# Designing a minibinder against a Mut7-C RNase domain

How does a small protein recognize a surface that mixes positive charge with oily patches? Arginines favor acidic partners, while tryptophans, methionines and leucine favor nonpolar ones, and any charge that gets buried must give up water. This site on the Mut7-C RNase domain-containing protein of Ferrimonas balearica presents all of these side chains to a 64-residue binder.

Every structure here, and every gain, loss or tie, is computed rather than measured.

Target sequence: MNAANPRFLTDAMLIRLARWLRALGYDTLDCPGANDAQLVARANDQQRWLLTRDRALLSELRPATALYIVSQQPLEQLGQVLSHFQLTPTHIPFSRCMLCNRPLVLLSPDVSLPTYASHRTNELCKRCPACNRVYWFGAHANRMTQTLNRAGLLPPG

Starting binder: MEENFNPTQKKALKLFKKLYKEKGIKDYEEASIAMLLESDIDDKDIEKVLEEVFGKDPEEVVKQ

Mutations are always in the binder, and the partners they touch are in the target. Each mutant is built on, and compared with, the current lead, initially the starting design.

## p.Tyr28Phe

Tyr28, in the binder's second helix, rests against the target's Tyr116. Does removing its hydroxyl matter?

The score is essentially unchanged, so the lead stays. Phe28 touches the same tyrosine, suggesting that the ring is enough for this contact.

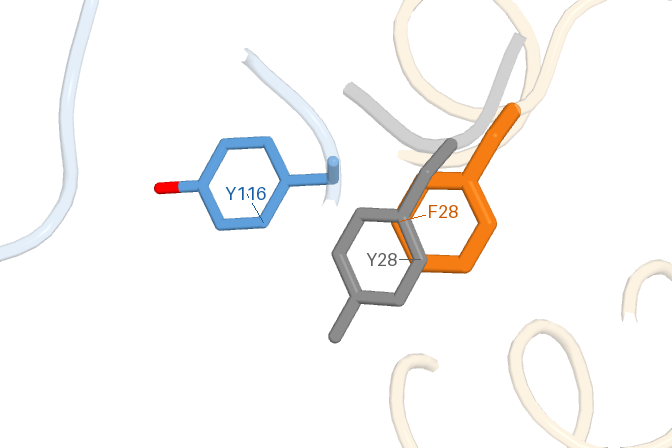
The p.Tyr28Phe mutation beside Tyr116, with the old side chain gray, the new one orange and target residues blue. Dashes in these pictures mark polar contacts in a single prediction; the discussion ignores those that don't recur across predictions.

## p.Asp40Leu

Asp40, in a binder loop, only grazes the target's Ile15 and Arg16. What happens with leucine here?

The mutation is predicted to impair binding severely and is dropped. No reliable bound arrangement emerges. Those faint contacts explain little, but the loop may need a small or polar residue.

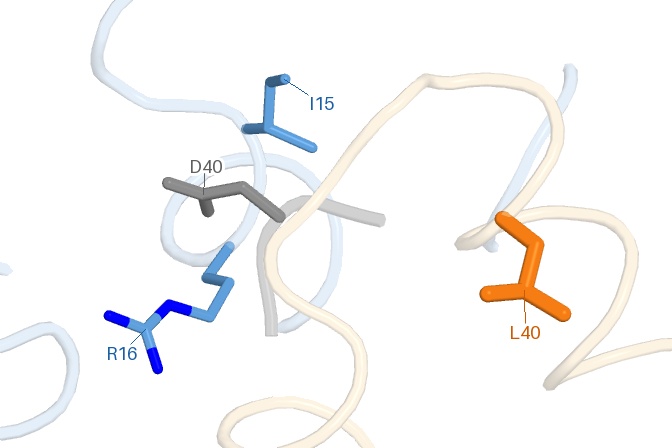
The p.Asp40Leu mutant laid onto the earlier design's pose, near the target's Ile15 and Arg16.

## p.Lys23Arg + p.Glu30Gln

Lys23, in the binder's first helix, makes a backbone hydrogen bond with the target's Arg143. Glu30, in the second, forms a salt bridge with that arginine and lies against it and His140. How does this pair of mutations fare?

It is inferior by the score and is set aside. The binder's placement becomes uncertain. Losing an acid beside Arg143 could be responsible, but the two effects cannot be separated.

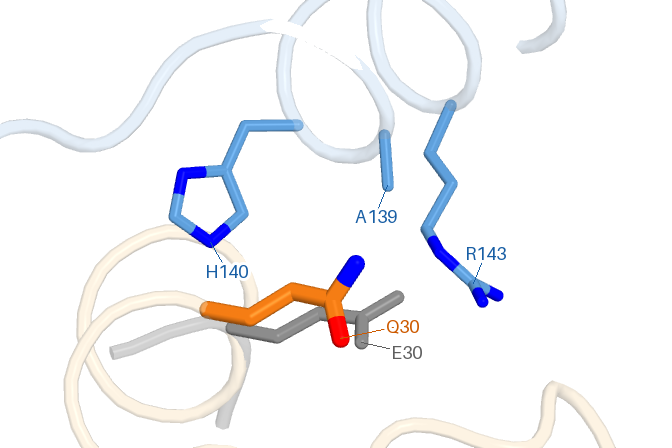
The p.Glu30Gln mutation with the target's Ala139, His140 and Arg143.

## p.Leu37Tyr

Leu37, in the second helix, nestles among the target's Arg19, Trp20, Met98 and Met144. What does an aromatic ring do here?

Predicted affinity stays about level, and leucine is kept. Tyr37 touches only Trp20 and Met144. Nearby, the binder's Ile33 trades the target's Met98 for Tyr135, and Glu29 gains a salt bridge to the target's Arg120, so gains and losses may cancel.

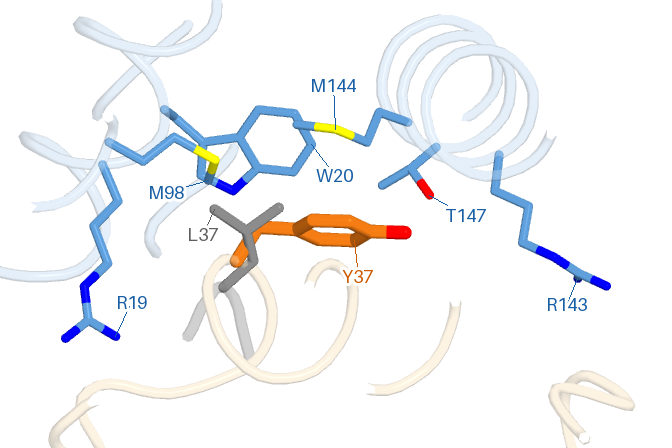
The p.Leu37Tyr mutation among the target's Arg19, Trp20, Met98 and Met144.

## p.Leu36Gly

Leu36, also in the second helix, leans on the target's Arg19 and Leu99 and makes a backbone hydrogen bond with Arg19. What follows from removing its side chain?

Affinity is expected to fall sharply, and the mutant is discarded. It cannot be placed on the target with confidence. Glycine probably both removes nonpolar contact and loosens the helix.

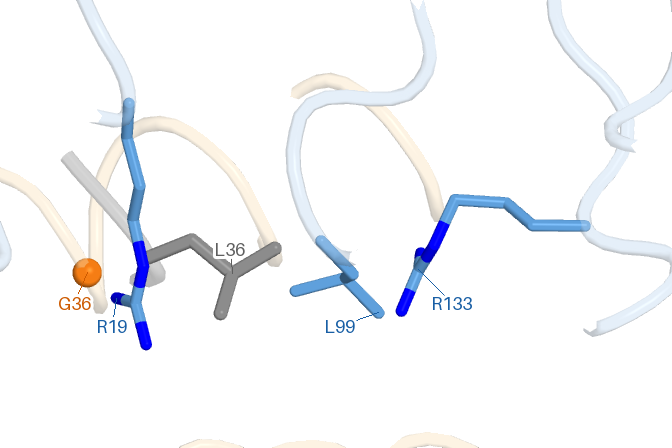
The p.Leu36Gly mutation near the target's Arg19, Leu99 and Arg133.

## p.Glu29Ile

Glu29, early in the second helix, forms a salt bridge with the target's Arg133 and touches Trp136. How does a hydrocarbon side chain compare?

Isoleucine is predicted to improve binding, and this mutant becomes the current lead. Ile29 contacts Val134 and Trp136, while the binder's Ile33 and Leu36 pick up the target's Tyr135 and Met98, respectively. Covering this nonpolar patch seems worth more than the lost charge pair.

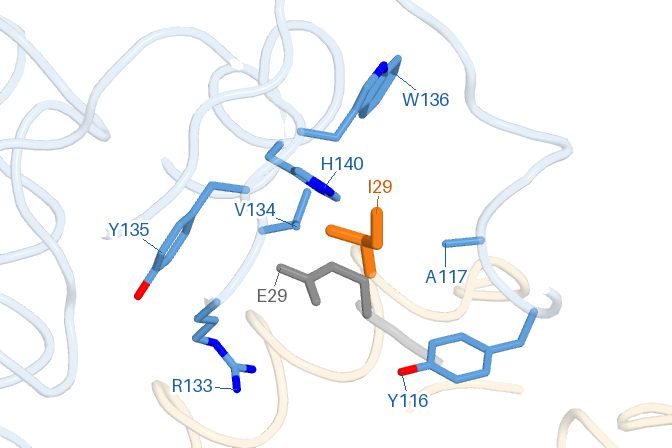
The p.Glu29Ile mutation with the target's Arg133, Val134 and Trp136.

## p.Leu36Glu

Leu36 now touches the target's Arg19, Met98, Leu99 and Arg133. How does an acid fare among these neighbors?

The mutant is inferior by the score, so leucine stays. Glu36 forms a salt bridge with Arg133 but loses Met98. The new pairing probably fails to repay the cost of putting a charge against nonpolar surface.

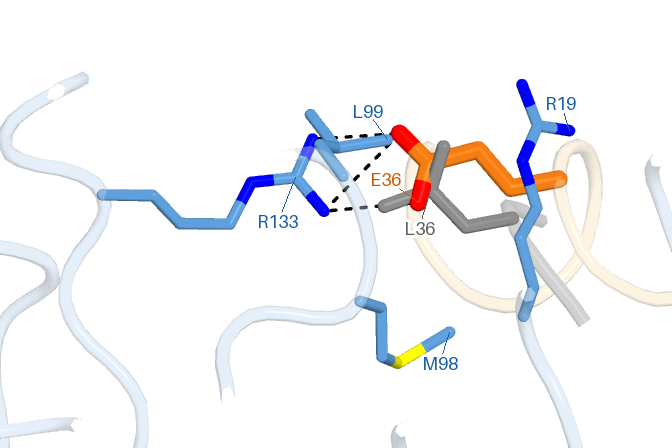
The p.Leu36Glu mutation among the target's Arg19, Met98, Leu99 and Arg133.

## p.Leu37Tyr with Ile29 present

In the current lead, Leu37 lies against the target's Trp20 and Met98, with backbone hydrogen bonds to Arg16 and Trp20. What does tyrosine do in this setting?

Here it is expected to reduce affinity and is not adopted. Tyr37 keeps those contacts and adds Met144, so the contacts do not explain the loss. A mutation that is neutral in one background can be costly in another.

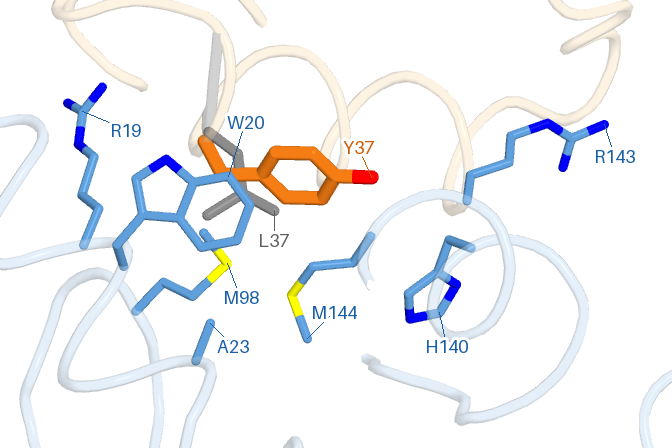
The p.Leu37Tyr mutation beside the target's Trp20, Met98 and Met144.

## p.Ile29Thr

Ile29 sits against the target's Val134 and Trp136. Threonine is similarly branched, but smaller and polar. How do they compare?

Threonine is predicted to impair binding, and Ile29 remains. Thr29 keeps Trp136 but loses Val134, and the binder's Asp27 loses its salt bridge to the target's Arg120. As with glutamate, a polar group seems to suit this patch less well.

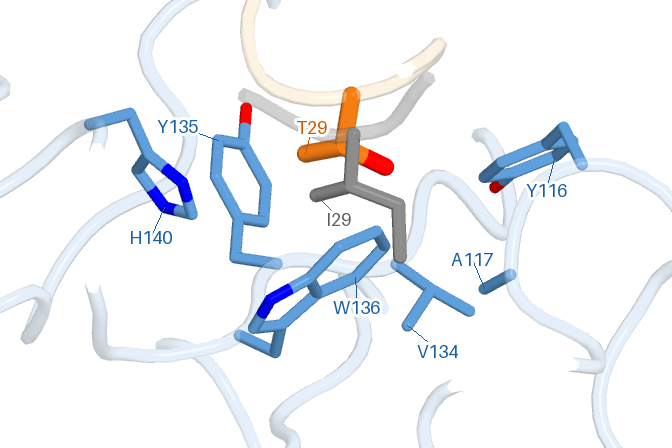
The p.Ile29Thr mutation near the target's Val134 and Trp136.

## p.Leu37Ile

Leu37 contacts the target's Trp20 and Met98. What is the effect of swapping it for an isomer?

A large drop in affinity is expected, so the lead is unchanged. No dependable pose is found. Isoleucine branches closer to the backbone, which may spoil the fit despite its similar greasiness.

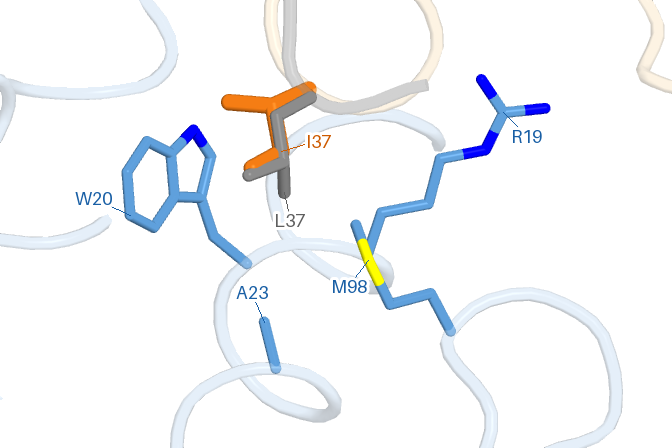
The p.Leu37Ile mutation with the target's Arg19, Trp20, Ala23 and Met98.

## p.Glu38Asp + p.Asp43Ala

Glu38, at the end of the second helix, just brushes the target's Arg16. Asp43, in the third helix, rests on the target's Leu99. What comes of shortening both?

The double mutant is superior by the score and takes over as the current lead. Both new residues keep the same partners, so the contacts give no clear cause. Alanine may suit Leu99 better than a charge does, but neither mutation is tested alone.

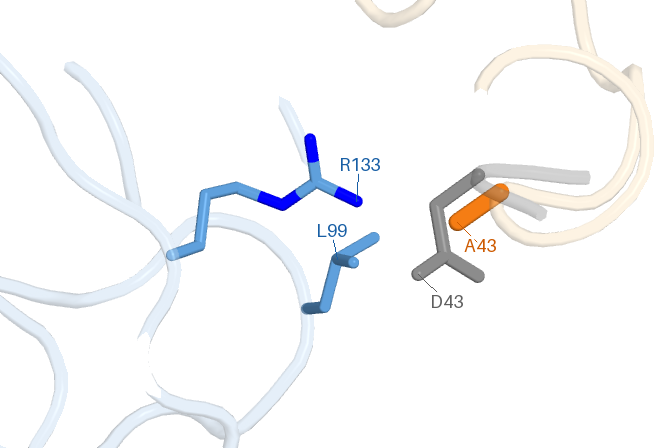
The p.Asp43Ala mutation near the target's Leu99 and Arg133.

## p.Glu30His

Glu30 lies against the target's Arg143 and forms a salt bridge with it. How does histidine behave here?

Binding is predicted to be greatly impaired, and glutamate is retained. His30 touches His140 instead, and the binder's Asp27 loses a hydrogen bond to the target's His119. Leaving Arg143 without this acidic partner is a likely cause.

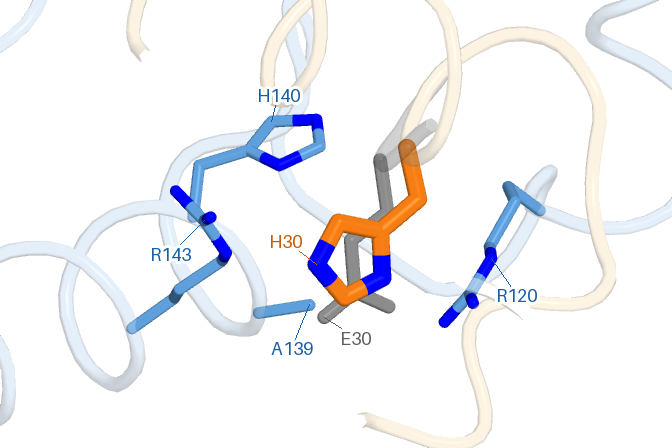
The p.Glu30His mutation beside the target's His140 and Arg143.

## p.Leu36Ile

Leu36 lies against the target's Arg19, Met98 and Leu99, with a backbone hydrogen bond to Arg19. What does moving its branch point do?

The mutant is far inferior by the score and is dropped. Ile36 keeps all those contacts, so they leave the result unexplained. Isoleucine's shape, or its weaker preference for helices, may be involved.

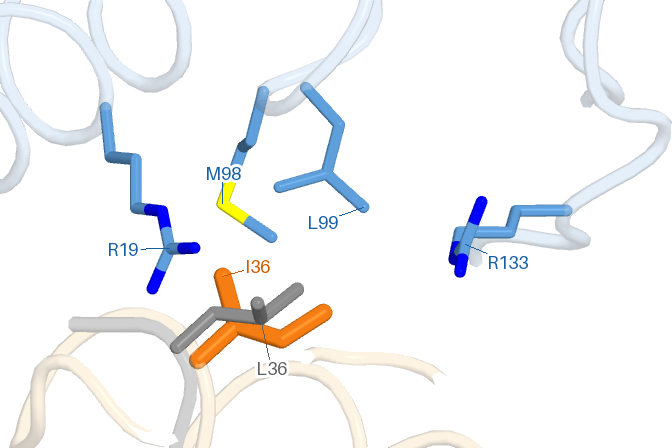
The p.Leu36Ile mutation among the target's Arg19, Met98, Leu99 and Arg133.

## p.Asp40Ser

The loop residue Asp40 now touches the target's Ile15. Does exchanging it for serine make a difference?

No appreciable change in affinity is expected, and Asp40 stays. Ser40 also touches Ile15. Taken with the leucine result, this suggests that being small or polar matters more here than being charged.

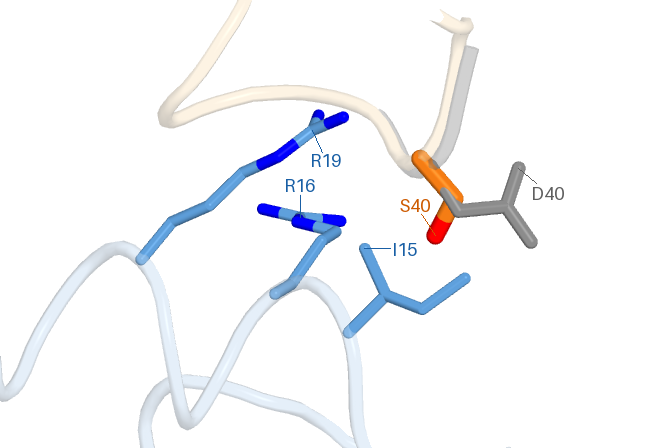
The p.Asp40Ser mutation near the target's Ile15, Arg16 and Arg19.

## p.Ser32Gln + p.Asp38Gly

In the second helix, Ser32 forms a hydrogen bond with the target's Arg133, and Asp38 grazes the target's Arg16. What results from lengthening one and trimming the other?

Together they are predicted to impair binding, so neither is kept. Gln32 makes only glancing contact with Arg133, while Gly38 still skims Arg16. The lost hydrogen bond, a floppier helix end or both could be responsible.

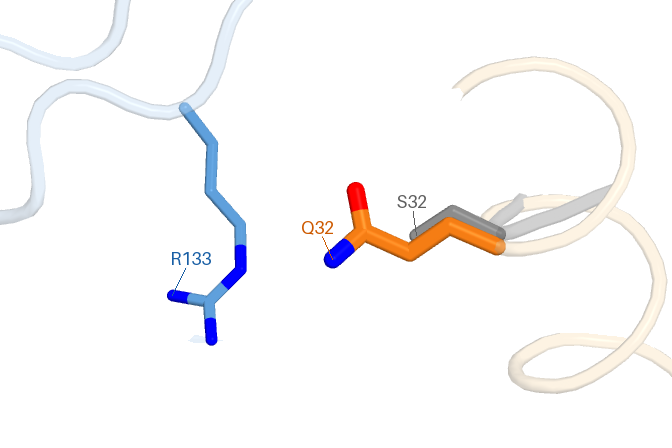
The p.Ser32Gln mutation beside the target's Arg133.

## p.Ile25Leu + p.Leu37Phe

Ile25, in a binder loop, touches the target's Arg143. Leu37 contacts the target's Arg19, Trp20, Met98 and Met144. How do these two nonpolar swaps perform?

They are expected to reduce affinity considerably and are discarded. Leu25 keeps Arg143. Phe37 gains Ala23 but loses Arg19, Met144 and the backbone hydrogen bond to Trp20. A poorly fitting ring is plausible, although Leu25 may contribute.

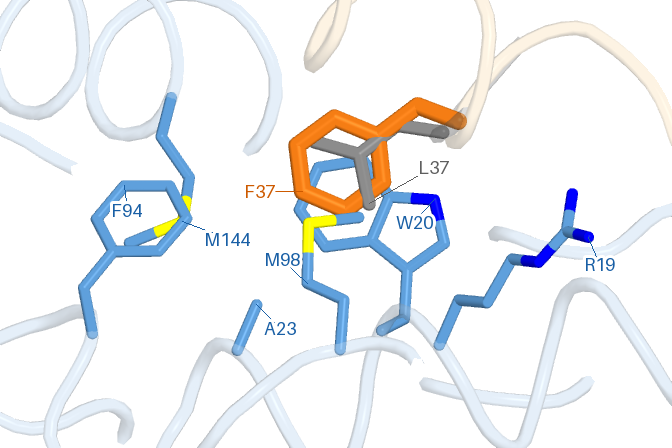
The p.Leu37Phe mutation among the target's Arg19, Trp20, Ala23, Met98 and Met144.

## p.Glu30Thr + p.Ile41Leu

Glu30 pairs with the target's Arg143, while Ile41, in a binder loop, makes a backbone hydrogen bond with the target's Arg19. What happens when both change?

This mutant is inferior by the score, and the lead holds. Leu41 preserves its bond. Thr30 touches His140 without the salt bridge, and the binder's Lys23 loses its bond to Arg143. That resembles the histidine result, though the blame cannot be assigned to one mutation.

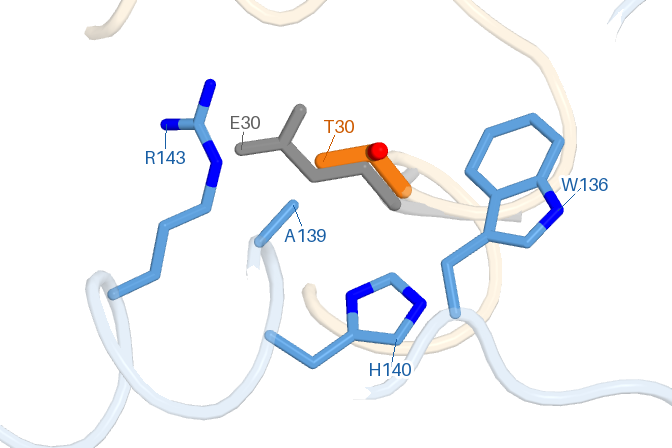
The p.Glu30Thr mutation near the target's His140 and Arg143.

## p.Leu37His

Leu37 occupies the space between the target's Arg19, Trp20, Met98 and Met144. How does a small polar ring do there?

Histidine is predicted to impair binding heavily and is not kept. The model yields no trustworthy complex. Polar nitrogens probably suit this oily spot poorly, and since isoleucine and tyrosine also fail to improve on leucine, shape seems to count too.

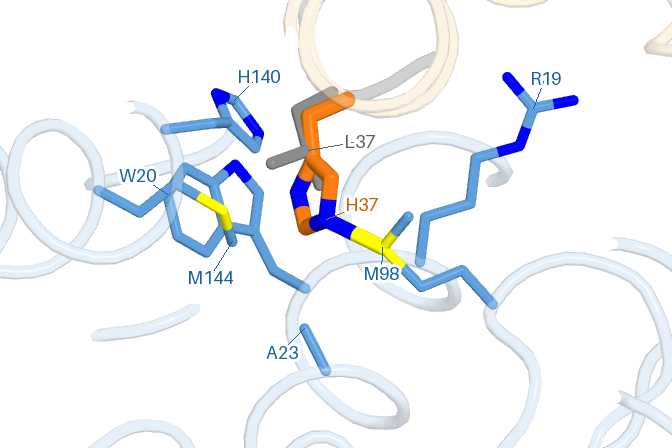
The p.Leu37His mutation with the target's Arg19, Trp20, Met98 and Met144.

## p.Lys23Glu

Lys23, in the first helix, makes a backbone hydrogen bond with the target's Arg143. What does reversing its charge do?

The reversal is expected to enhance affinity, and the mutant becomes the current lead. Glu23 forms a salt bridge with Arg143. That arginine also gains a bridge to the binder's Asp38 and a contact with Ala34, while parting from Ile25 and Glu30. An acid probably suits this positive region better than lysine, and Arg143 can apparently switch acidic partners.

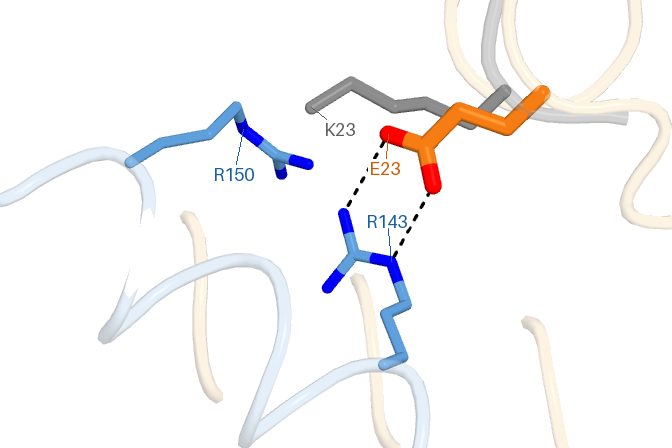
The p.Lys23Glu mutation near the target's Arg143 and Arg150.

## The resulting design

The best design carries p.Lys23Glu + p.Glu29Ile + p.Glu38Asp + p.Asp43Ala. It is far superior to the start by the score, and its interface is predicted with confidence.

Final binder: MEENFNPTQKKALKLFKKLYKEEGIKDYIEASIAMLLDSDIDAKDIEKVLEEVFGKDPEEVVKQ

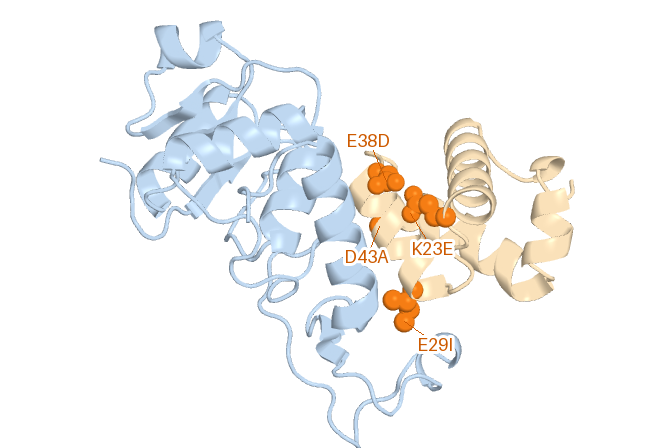
The whole final complex, with the target pale blue, the binder pale orange and side chains that differ from the start as orange spheres.

## What this target wants

The predictions favor a nonpolar face on the binder's second helix. Ile29 covers the target's Tyr116, Ala117, Val134 and Trp136, beside an aromatic ring at binder position 28. Ile33, never varied, meets the target's Phe94, Tyr135 and His140. Leucine is favored at binder position 36, against Arg19, Met98 and Leu99, and at 37, against Trp20, Met98 and Met144.

Around that face, the models favor acids and hydrogen bonds for the target's arginines. Glu23 and Asp38 pair with Arg143, Asp27 with Arg120, and Glu47 and Ser32 with Arg133, while backbone bonds engage Arg16 and Arg19. Glu30 is worth keeping, although its replacements are all tested before Glu23 arrives. Binder position 40 accepts aspartate or serine, and Ala43 against the target's Leu99 is supported only together with Asp38.

The predictions argue against polar side chains at binder position 29, glycine or glutamate at 36, rings at 37, leucine at 40 and a positive charge at 23. Even isoleucine is a poor substitute for Leu36 or Leu37, and a salt bridge appears not to pay when it replaces a well-fitted nonpolar contact.